# Nanobody mutations against the ferric uptake regulation protein of Saezia sanguinis

A methionine, with its flexible, sulfur-containing side chain, sits among glutamines and leucines on a helix of the ferric uptake regulation protein from Saezia sanguinis. This protein is the target, and the binder is a 120-residue nanobody. All structures and outcomes here are computer predictions, and none is a laboratory measurement.

Target sequence: MEQKRSTKQRTAMLAVLQDAKRPLTPQEVLMLAQQDVPALGIATVYRNLKVLIEEGSIRMVELPGEAARYEAIHHEHDDHHHHFLCTQCTRAFDVHGCAEDFASLLPPGFKVKSHEITLYGLCADCVKAEKKKKH

Starting nanobody: QVQLVETGGGLVQAGGSLRLSCAASGNTYRMLLAGWFRQAPGKQRELVAAIDYFGYTKYADSVKGRFTISRDNTKGSVYLQMNSLKPEDTAVYYCAAVFSRPGQDAAEYWGRGTQVTVSS

Predicted structure:
Amino acid sequence: MEQKRSTKQRTAMLAVLQDAKRPLTPQEVLMLAQQDVPALGIATVYRNLKVLIEEGSIRMVELPGEAARYEAIHHEHDDHHHHFLCTQCTRAFDVHGCAEDFASLLPPGFKVKSHEITLYGLCADCVKAEKKKKH
Amino acid sequence: QVQLVETGGGLVQAGGSLRLSCAASGNTYRMLLAGWFRQAPGKQRELVAAIDYFGYTKYADSVKGRFTISRDNTKGSVYLQMNSLKPEDTAVYYCAAVFSRPGQDAAEYWGRGTQVTVSS
């Protein structure tokens, strides 16, 4: 009973993370997974996130001074994974498109099999707020 | 502390429309995810629709094509346009949202709910 419930909860959580277009907080995972598992609790979310990380199905995304976020590992699409993480407001942005020729940045003879780009900085709203403070 | 307040509920005839609004106030930061849940008498609360800050949406099968969720990031507001309403849509509708907090875990908040009644 308990093992079957945990597997069902973990499957719902993984589906939520696989459908997401960005890293999610545990509370976001909870809210979205409650569609399939209405009685899901936050403690169970944390426990299953740990299991999913150990299985290699998801990864943790950290920002300095911020609570961790989580995203699914999409093996068939991992070579084009881009994020912008705002270090001020903690919003994450999924960035589509990529630089097409990473080979030109490498020594001759290197072959790029995949890449992942995460940018850290300030989103447009936070840039505006910083300009107000500095004046 | 964030407060969510729903408006726009009421009585409507089957086939009619309503628009629910949810306003966030207080020490808000960034609304990462917002959604509408509903609970009919004697039933479990269910997710109706959700929207993230990129505008990606998710809907319960029972409302697809009839309901539209939207958000205004400038005002911190969330909306649910409900068209082609059915008596089965009668429920208390709750706004829920997850906000980021600097240096802390994100936090989930719930509104008090607004009654929607669809008469035949």
């Amino acid at each position: 009973m308990e093992q079957k419930r945990s597997t069902k909860q973990r499957t719902a959580m993984l589906a939520v993370l696989q459908d997401a277009k960005r890293p999610l907080t545990p509370q976001e995972v909870l809210m979205l997974a409650q569609q399939d598992v209405p009685a899901l609790g936050i403690a169970t979310v944390y426990r299953n996130l740990k299991v999913l990380i150990e299985e290699g199905s998801i990864r943790m995304v950290e920002l300095p001074g911020e609570a961790a976020r989580y995203e699914a590992i999409h093996h068939e699409h991992d070579d084009h994974h881009h994020h912008f993480l705002c270090t001020q407001c903690t919003r994450a942005f999924d960035v589509h498109g990529c630089a097409e020729d990473f080979a030109s940045l490498l020594p001759p003879g290197f072959k790029v099999k995949s890449h992942e780009i995460t940018l850290y900085g300030l989103c447009a709203d936070c840039v505006k707020a910083e300009k107000k403070k500095k004046h | 502390q964030v407060q969510l307040v729903e408006t726009g509920g009421g009585l409507v005839q089957a086939g009619g429309s309503l628009r629910l609004s949810c306003a966030a106030s207080g020490n808000t930061y960034r609304m990462l995810l917002a959604g509408w849940f509903r609970q009919a008498p004697g039933k479990q609360r269910e997710l109706v629709a959700a929207i993230d800050y990129f505008g990606y949406t998710k809907y319960a099968d029972s409302v697809k094509g009839r309901f539209t969720i939207s958000r205004d990031n400038t005002k911190g507001s969330v909306y649910l346009q409900m068209n082609s309403l059915k008596p089965e849509d009668t429920a208390v509708y709750y706004c829920a949202a997850v906000f980021s907090r600097p240096g802390q875990d994100a936090a989930e908040y719930w509104g008090r709910g607004t009654q929607v009644t669809v008469s035949s």

The methionine is target M31. Nanobody residues are numbered sequentially along the chain, without an antibody numbering scheme. Each variant is built from and compared with the working design, the best one so far. Initially this is the starting nanobody, which has no reliable placement on the target.

Variant 1. V98H puts an imidazole ring in CDR3, in place of a valine with no assignable contacts. The mutation is predicted to impair binding. The nanobody still lacks a dependable pose, so contacts cannot explain the result, and V98 stays.

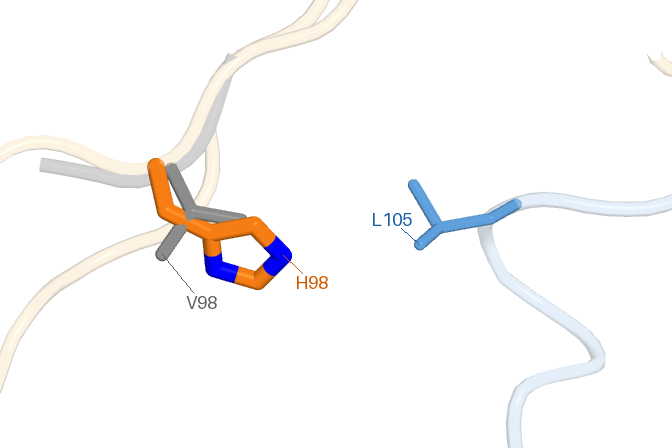
V98H near target L105, with the old binder laid onto the new pose; the old side chain is gray, the new one orange and target residues blue. Here and below, any dashes link polar atoms that lie close in one sampled model; the text counts only contacts that most of the models share.

Variant 2. V98R, S100D and E108P change three CDR3 residues, none with a defined partner. The modelled interface deteriorates. The charges shift and proline restricts the backbone, but with the pose still uncertain no cause can be identified. All three are dropped.

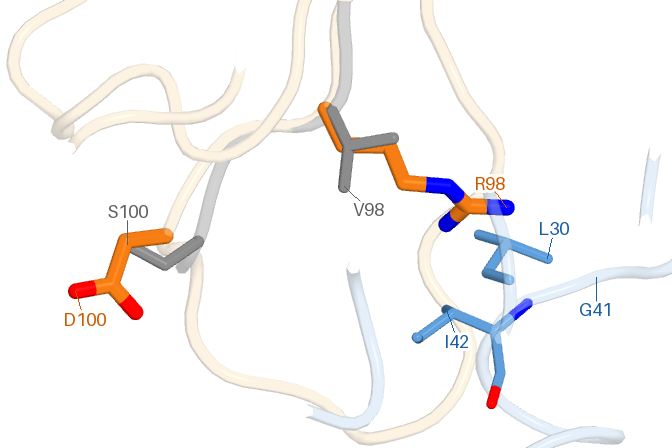
V98R and S100D with target L30, G41 and I42, the old binder laid onto the new pose.

Variant 3. L32N, Y53I and R101Y alter one residue in each CDR, again with no established contacts. Predicted binding improves greatly, and a defined pose emerges. Binder N32 hydrogen-bonds through its backbone to target R22, I53 rests against target R91, and Y101 grazes target E66 and T90. Removing a positive charge near an arginine-bearing surface may help, as may smaller side chains at 32 and 53, but no mutation can be credited alone. All three enter the working design.

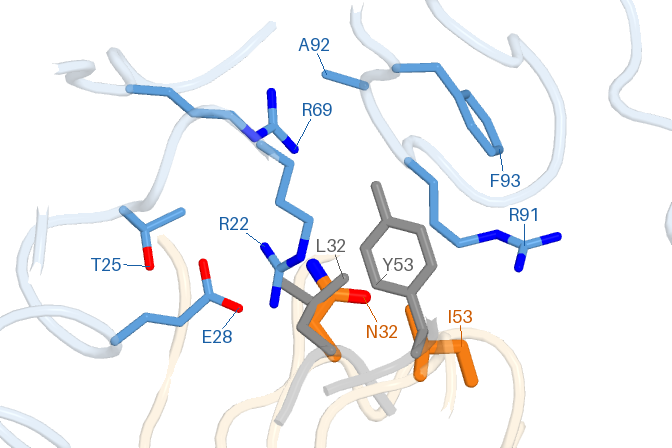
Y53I and L32N amid target R22, T25, E28, R69, R91 and F93.

Variant 4. L33A shortens a CDR1 leucine that lies against target E28, M31 and L32, while P102R replaces a CDR3 proline touching target T90. The modelled interface deteriorates sharply, and the pose becomes unreliable. Lost hydrophobic contact with the helix is a plausible cause, as is a looser, more positive CDR3. Neither mutation is kept.

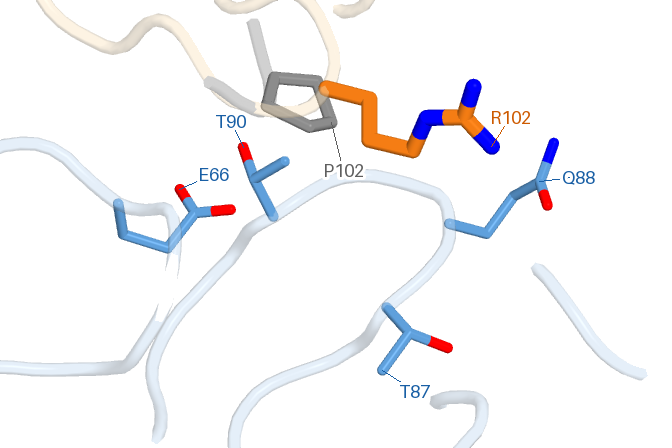
P102R near target E66, T87, Q88 and T90, with the variant laid onto the earlier design's pose.

Variant 5. G35S and E108D modify two residues facing target M31: the CDR1 glycine brushes it, and the CDR3 glutamate packs against it. The pair is predicted to impair binding. S35 remains marginal, and D108 only skims target Q27 and M31. Binder A96 gains contact with M31, but P102 leaves target T90. Aspartate may be too short to cover the methionine, although the serine could also contribute. The working design stands.

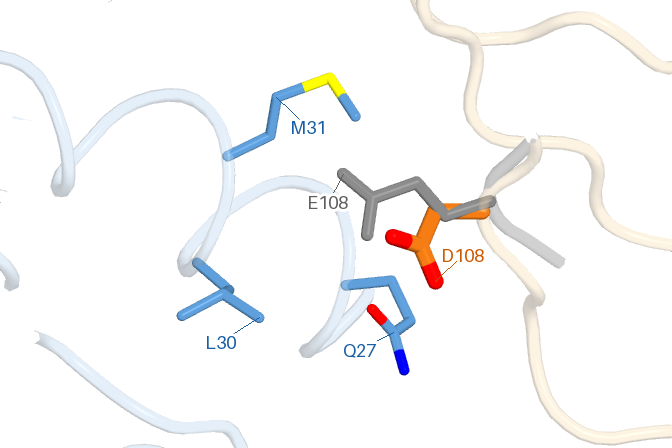
E108D beside target Q27, L30 and M31.

Variant 6. D52S replaces the CDR2 aspartate that forms a salt bridge with target R22. A large loss in predicted binding follows, and the nanobody no longer docks convincingly. Serine is shorter and uncharged, so this single mutation suggests that the charge pair anchors the complex. D52 is retained.

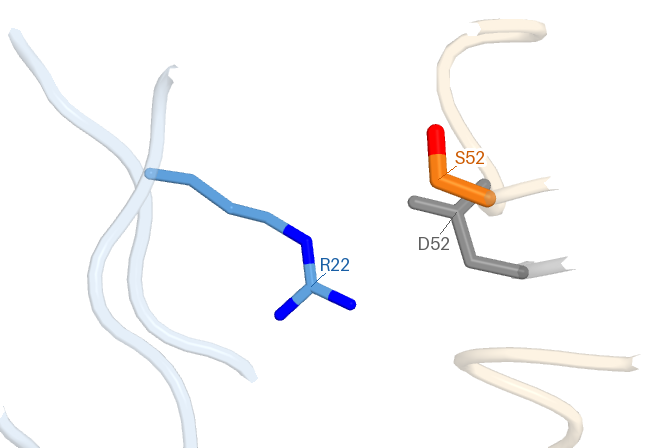
D52S next to target R22.

Variant 7. A50I and F54I place isoleucines in CDR2, where A50 lightly contacts target L32 and F54 lies against target R22 and F93. The modelled interface deteriorates. I50 now packs against target M31 and L32, but I54 keeps only a faint contact with F93, and binder Q44 loses target P38. The added bulk at 50 may shift the nanobody, or isoleucine may offer too little in exchange for the ring. Both are discarded.

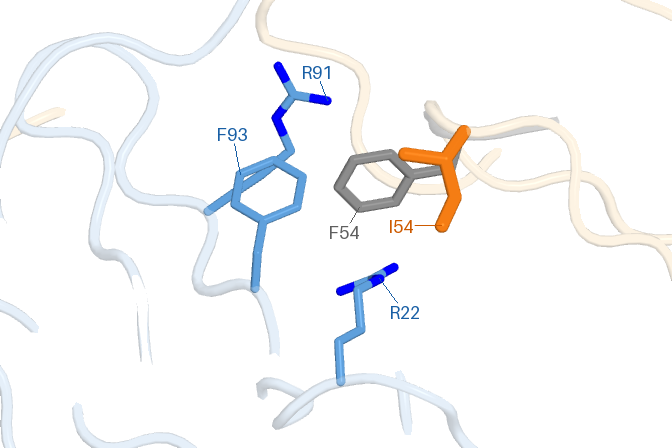
F54I with target R22, R91 and F93.

Variant 8. K58S and Y59F affect CDR2 residues that hydrogen-bond to target Q35, K58 while also packing against it and Y59 through its backbone. Predicted binding is impaired. F59 preserves the backbone bond, whereas S58 merely brushes target L32 and Q35. Binder F37 gains target Q34, and Q44 loses target P38. The loss of lysine's reach is the likelier cause, though it is not isolated. The working design is unchanged.

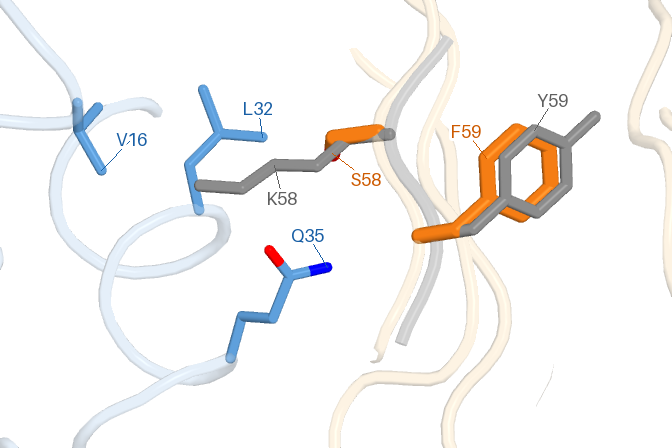
K58S and Y59F near target V16, L32 and Q35.

Variant 9. S100F, G103T and D105Y enlarge three CDR3 residues. S100 hydrogen-bonds to target R69, G103 makes a backbone-to-backbone hydrogen bond with target G65, and D105 grazes target A67. The set is predicted to impair binding severely, and no trustworthy pose remains. Phenylalanine cannot make serine's side-chain bond, and threonine may forbid a conformation that glycine allows. None of the three is kept.

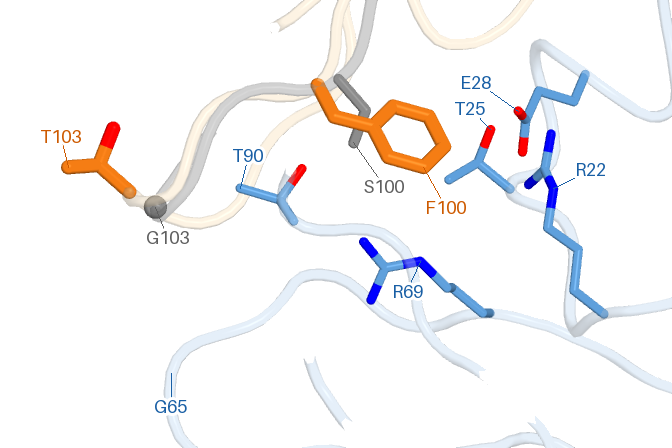
S100F and G103T with target R22, T25, E28, G65, R69 and T90.

Variant 10. N32Y changes the CDR1 residue whose backbone bonds to target R22. The modelled interface deteriorates greatly, leaving the placement uncertain. Tyrosine has the same backbone groups, so its bulky ring probably fails to fit here. This reading agrees with the lack of a pose when the position holds leucine. N32 stays.

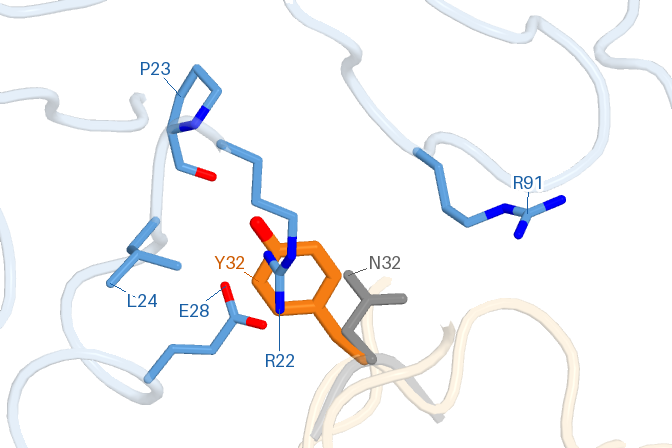
N32Y near target R22, P23, L24, E28 and R91, with the variant laid onto the earlier design's pose.

Variant 11. E108R reverses the charge of the CDR3 residue lying against target M31. The mutation is predicted to improve binding. R108 covers target L30 as well as M31 and hydrogen-bonds to target Q34. Binder A96 also gains M31, while A106 loses a backbone bond to target Q27. Arginine's length probably lets its stem shield the hydrophobic residues while its tip reaches the glutamine, consistent with the poorer contact of the short aspartate. E108R joins the working design.

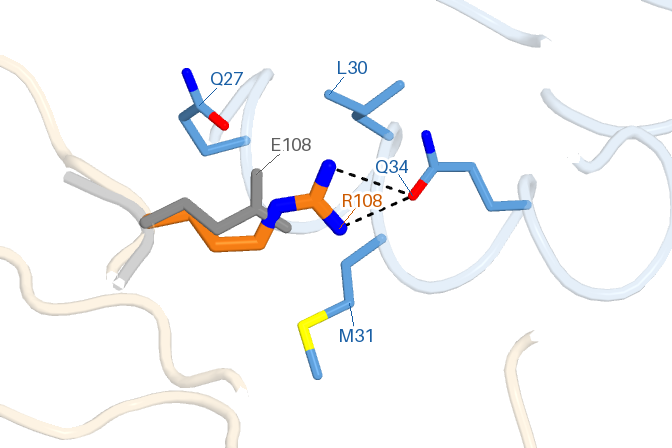
E108R beside target Q27, L30, M31 and Q34.

Variant 12. R30K, L33D and Y56T span CDR1 and CDR2. Binder R30 hydrogen-bonds to the backbone of target Q88 and touches T90, L33 lies on target E28, M31 and L32, and Y56 rests on target K21. Predicted binding is heavily impaired, and the pose loses definition. An aspartate on a hydrophobic patch beside a glutamate is a likely culprit, but the other mutations may also cost contacts. All are rejected.

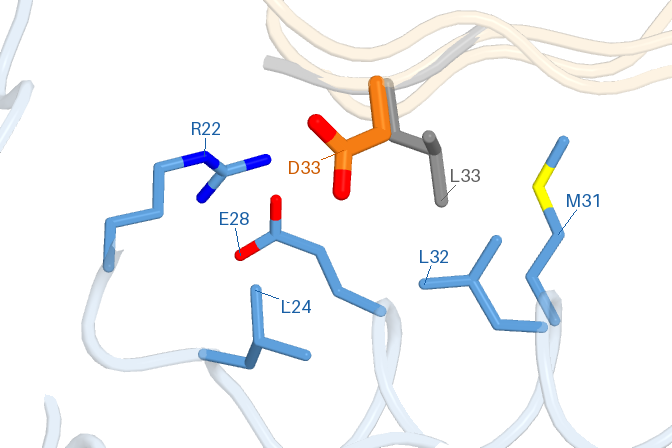
L33D near target R22, L24, E28, M31 and L32, with the variant laid onto the earlier design's pose.

Variant 13. D105E lengthens a CDR3 aspartate that has only a glancing contact with target A67. The modelled interface is essentially unchanged. E105 skims target Y46 and A67, suggesting a peripheral position that accepts either acid. The working design keeps D105.

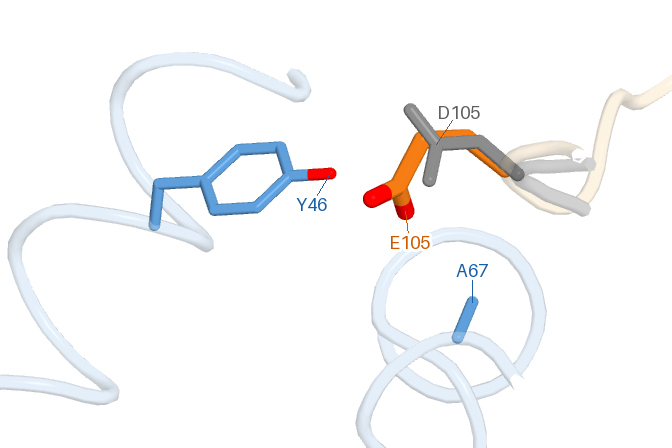
D105E with target Y46 and A67.

Variant 14. F54Y, S100T and A106Q each enlarge a side chain. Binder F54 packs against target R22, R91 and F93, S100 now forms a backbone hydrogen bond with target T90, and A106 touches target T25. Together they are predicted to impair binding. Y54 keeps the ring contacts and bonds to the backbone of target A92, and Q106 adds a hydrogen bond to T25, but T100 has no consistent partner. Threonine's branch may disturb CDR3 enough to outweigh the new bonds, though its effect is not separated. None is carried forward.

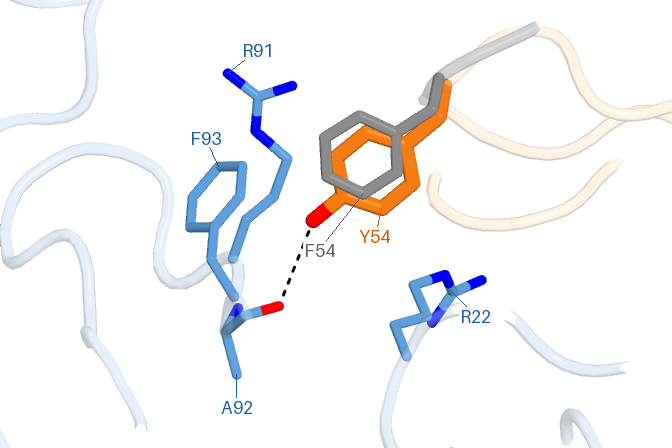
F54Y with target R22, R91, A92 and F93.

Variant 15. D105E and A107Q extend CDR3 residues that lightly touch target A67 and Q27, respectively. Predicted binding holds about level. E105 hydrogen-bonds to target Y46, and Q107 still only grazes Q27. A bond at the edge may gain little over bonding to water. Neither mutation is adopted.

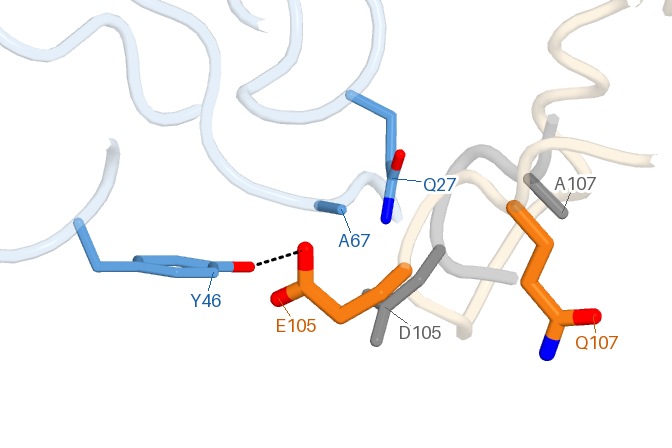
D105E and A107Q near target Q27, Y46 and A67.

Variant 16. Y29E and F54N remove two aromatic rings, one in CDR1 against target C89 and one in CDR2 against target R22, R91 and F93. The modelled interface improves. E29 only brushes target Q88 and C89, while N54 hydrogen-bonds to R91. A ring is evidently not required at 54: asparagine may compensate with a polar bond that isoleucine cannot make. The added negative charge at 29 could also suit the target's arginines, so the credit is unresolved. Both mutations are kept.

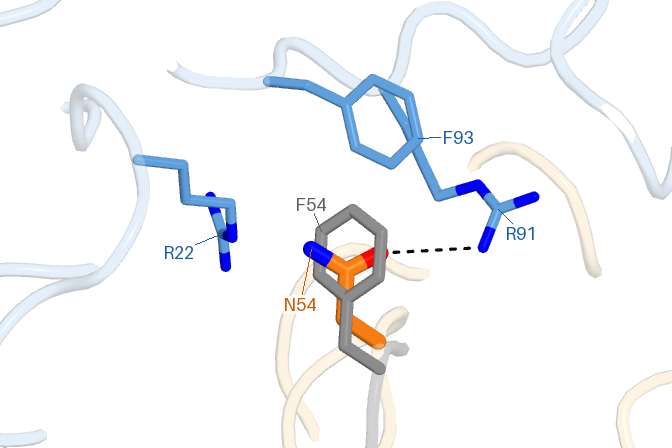
F54N with target R22, R91 and F93.

Variant 16 is the best design overall. It carries Y29E, L32N, Y53I, F54N, R101Y and E108R, has a confidently modelled interface, and is predicted to bind far better than the starting nanobody.

Final nanobody: QVQLVETGGGLVQAGGSLRLSCAASGNTERMNLAGWFRQAPGKQRELVAAIDINGYTKYADSVKGRFTISRDNTKGSVYLQMNSLKPEDTAVYYCAAVFSYPGQDAARYWGRGTQVTVSS

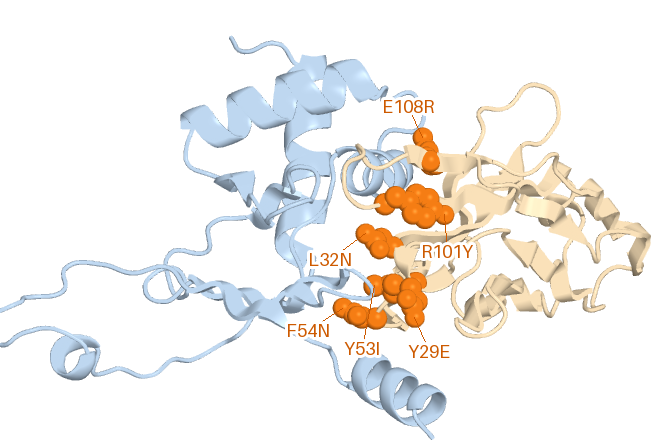
The final complex, with the target pale blue, the binder pale orange and side chains that differ from the start as orange spheres.

On the target helix, the predictions favor hydrophobic cover for M31, supplied by binder L33, F37, A96 and R108. The long arginine at 108, which also reaches target Q34, has support from a single mutation. At target R22, they favor an aspartate at binder 52 and a compact residue such as asparagine at 32. Target R91 accommodates binder I53 alongside polar N54, although these are tested only in combinations. Binder R30 pairs with target E66 and bonds to T90, Y56 rests on target K21, and the backbones of Y59 and G103 bond to target Q35 and G65.

The predictions most clearly disfavor removing the charge at binder 52 or placing tyrosine at 32. Combined mutations also caution against a small or acidic residue at 33, shorter side chains at 58 and 108, and added bulk at 100 and 103. The conservative changes tried at 105 and 107 bring no predicted gain.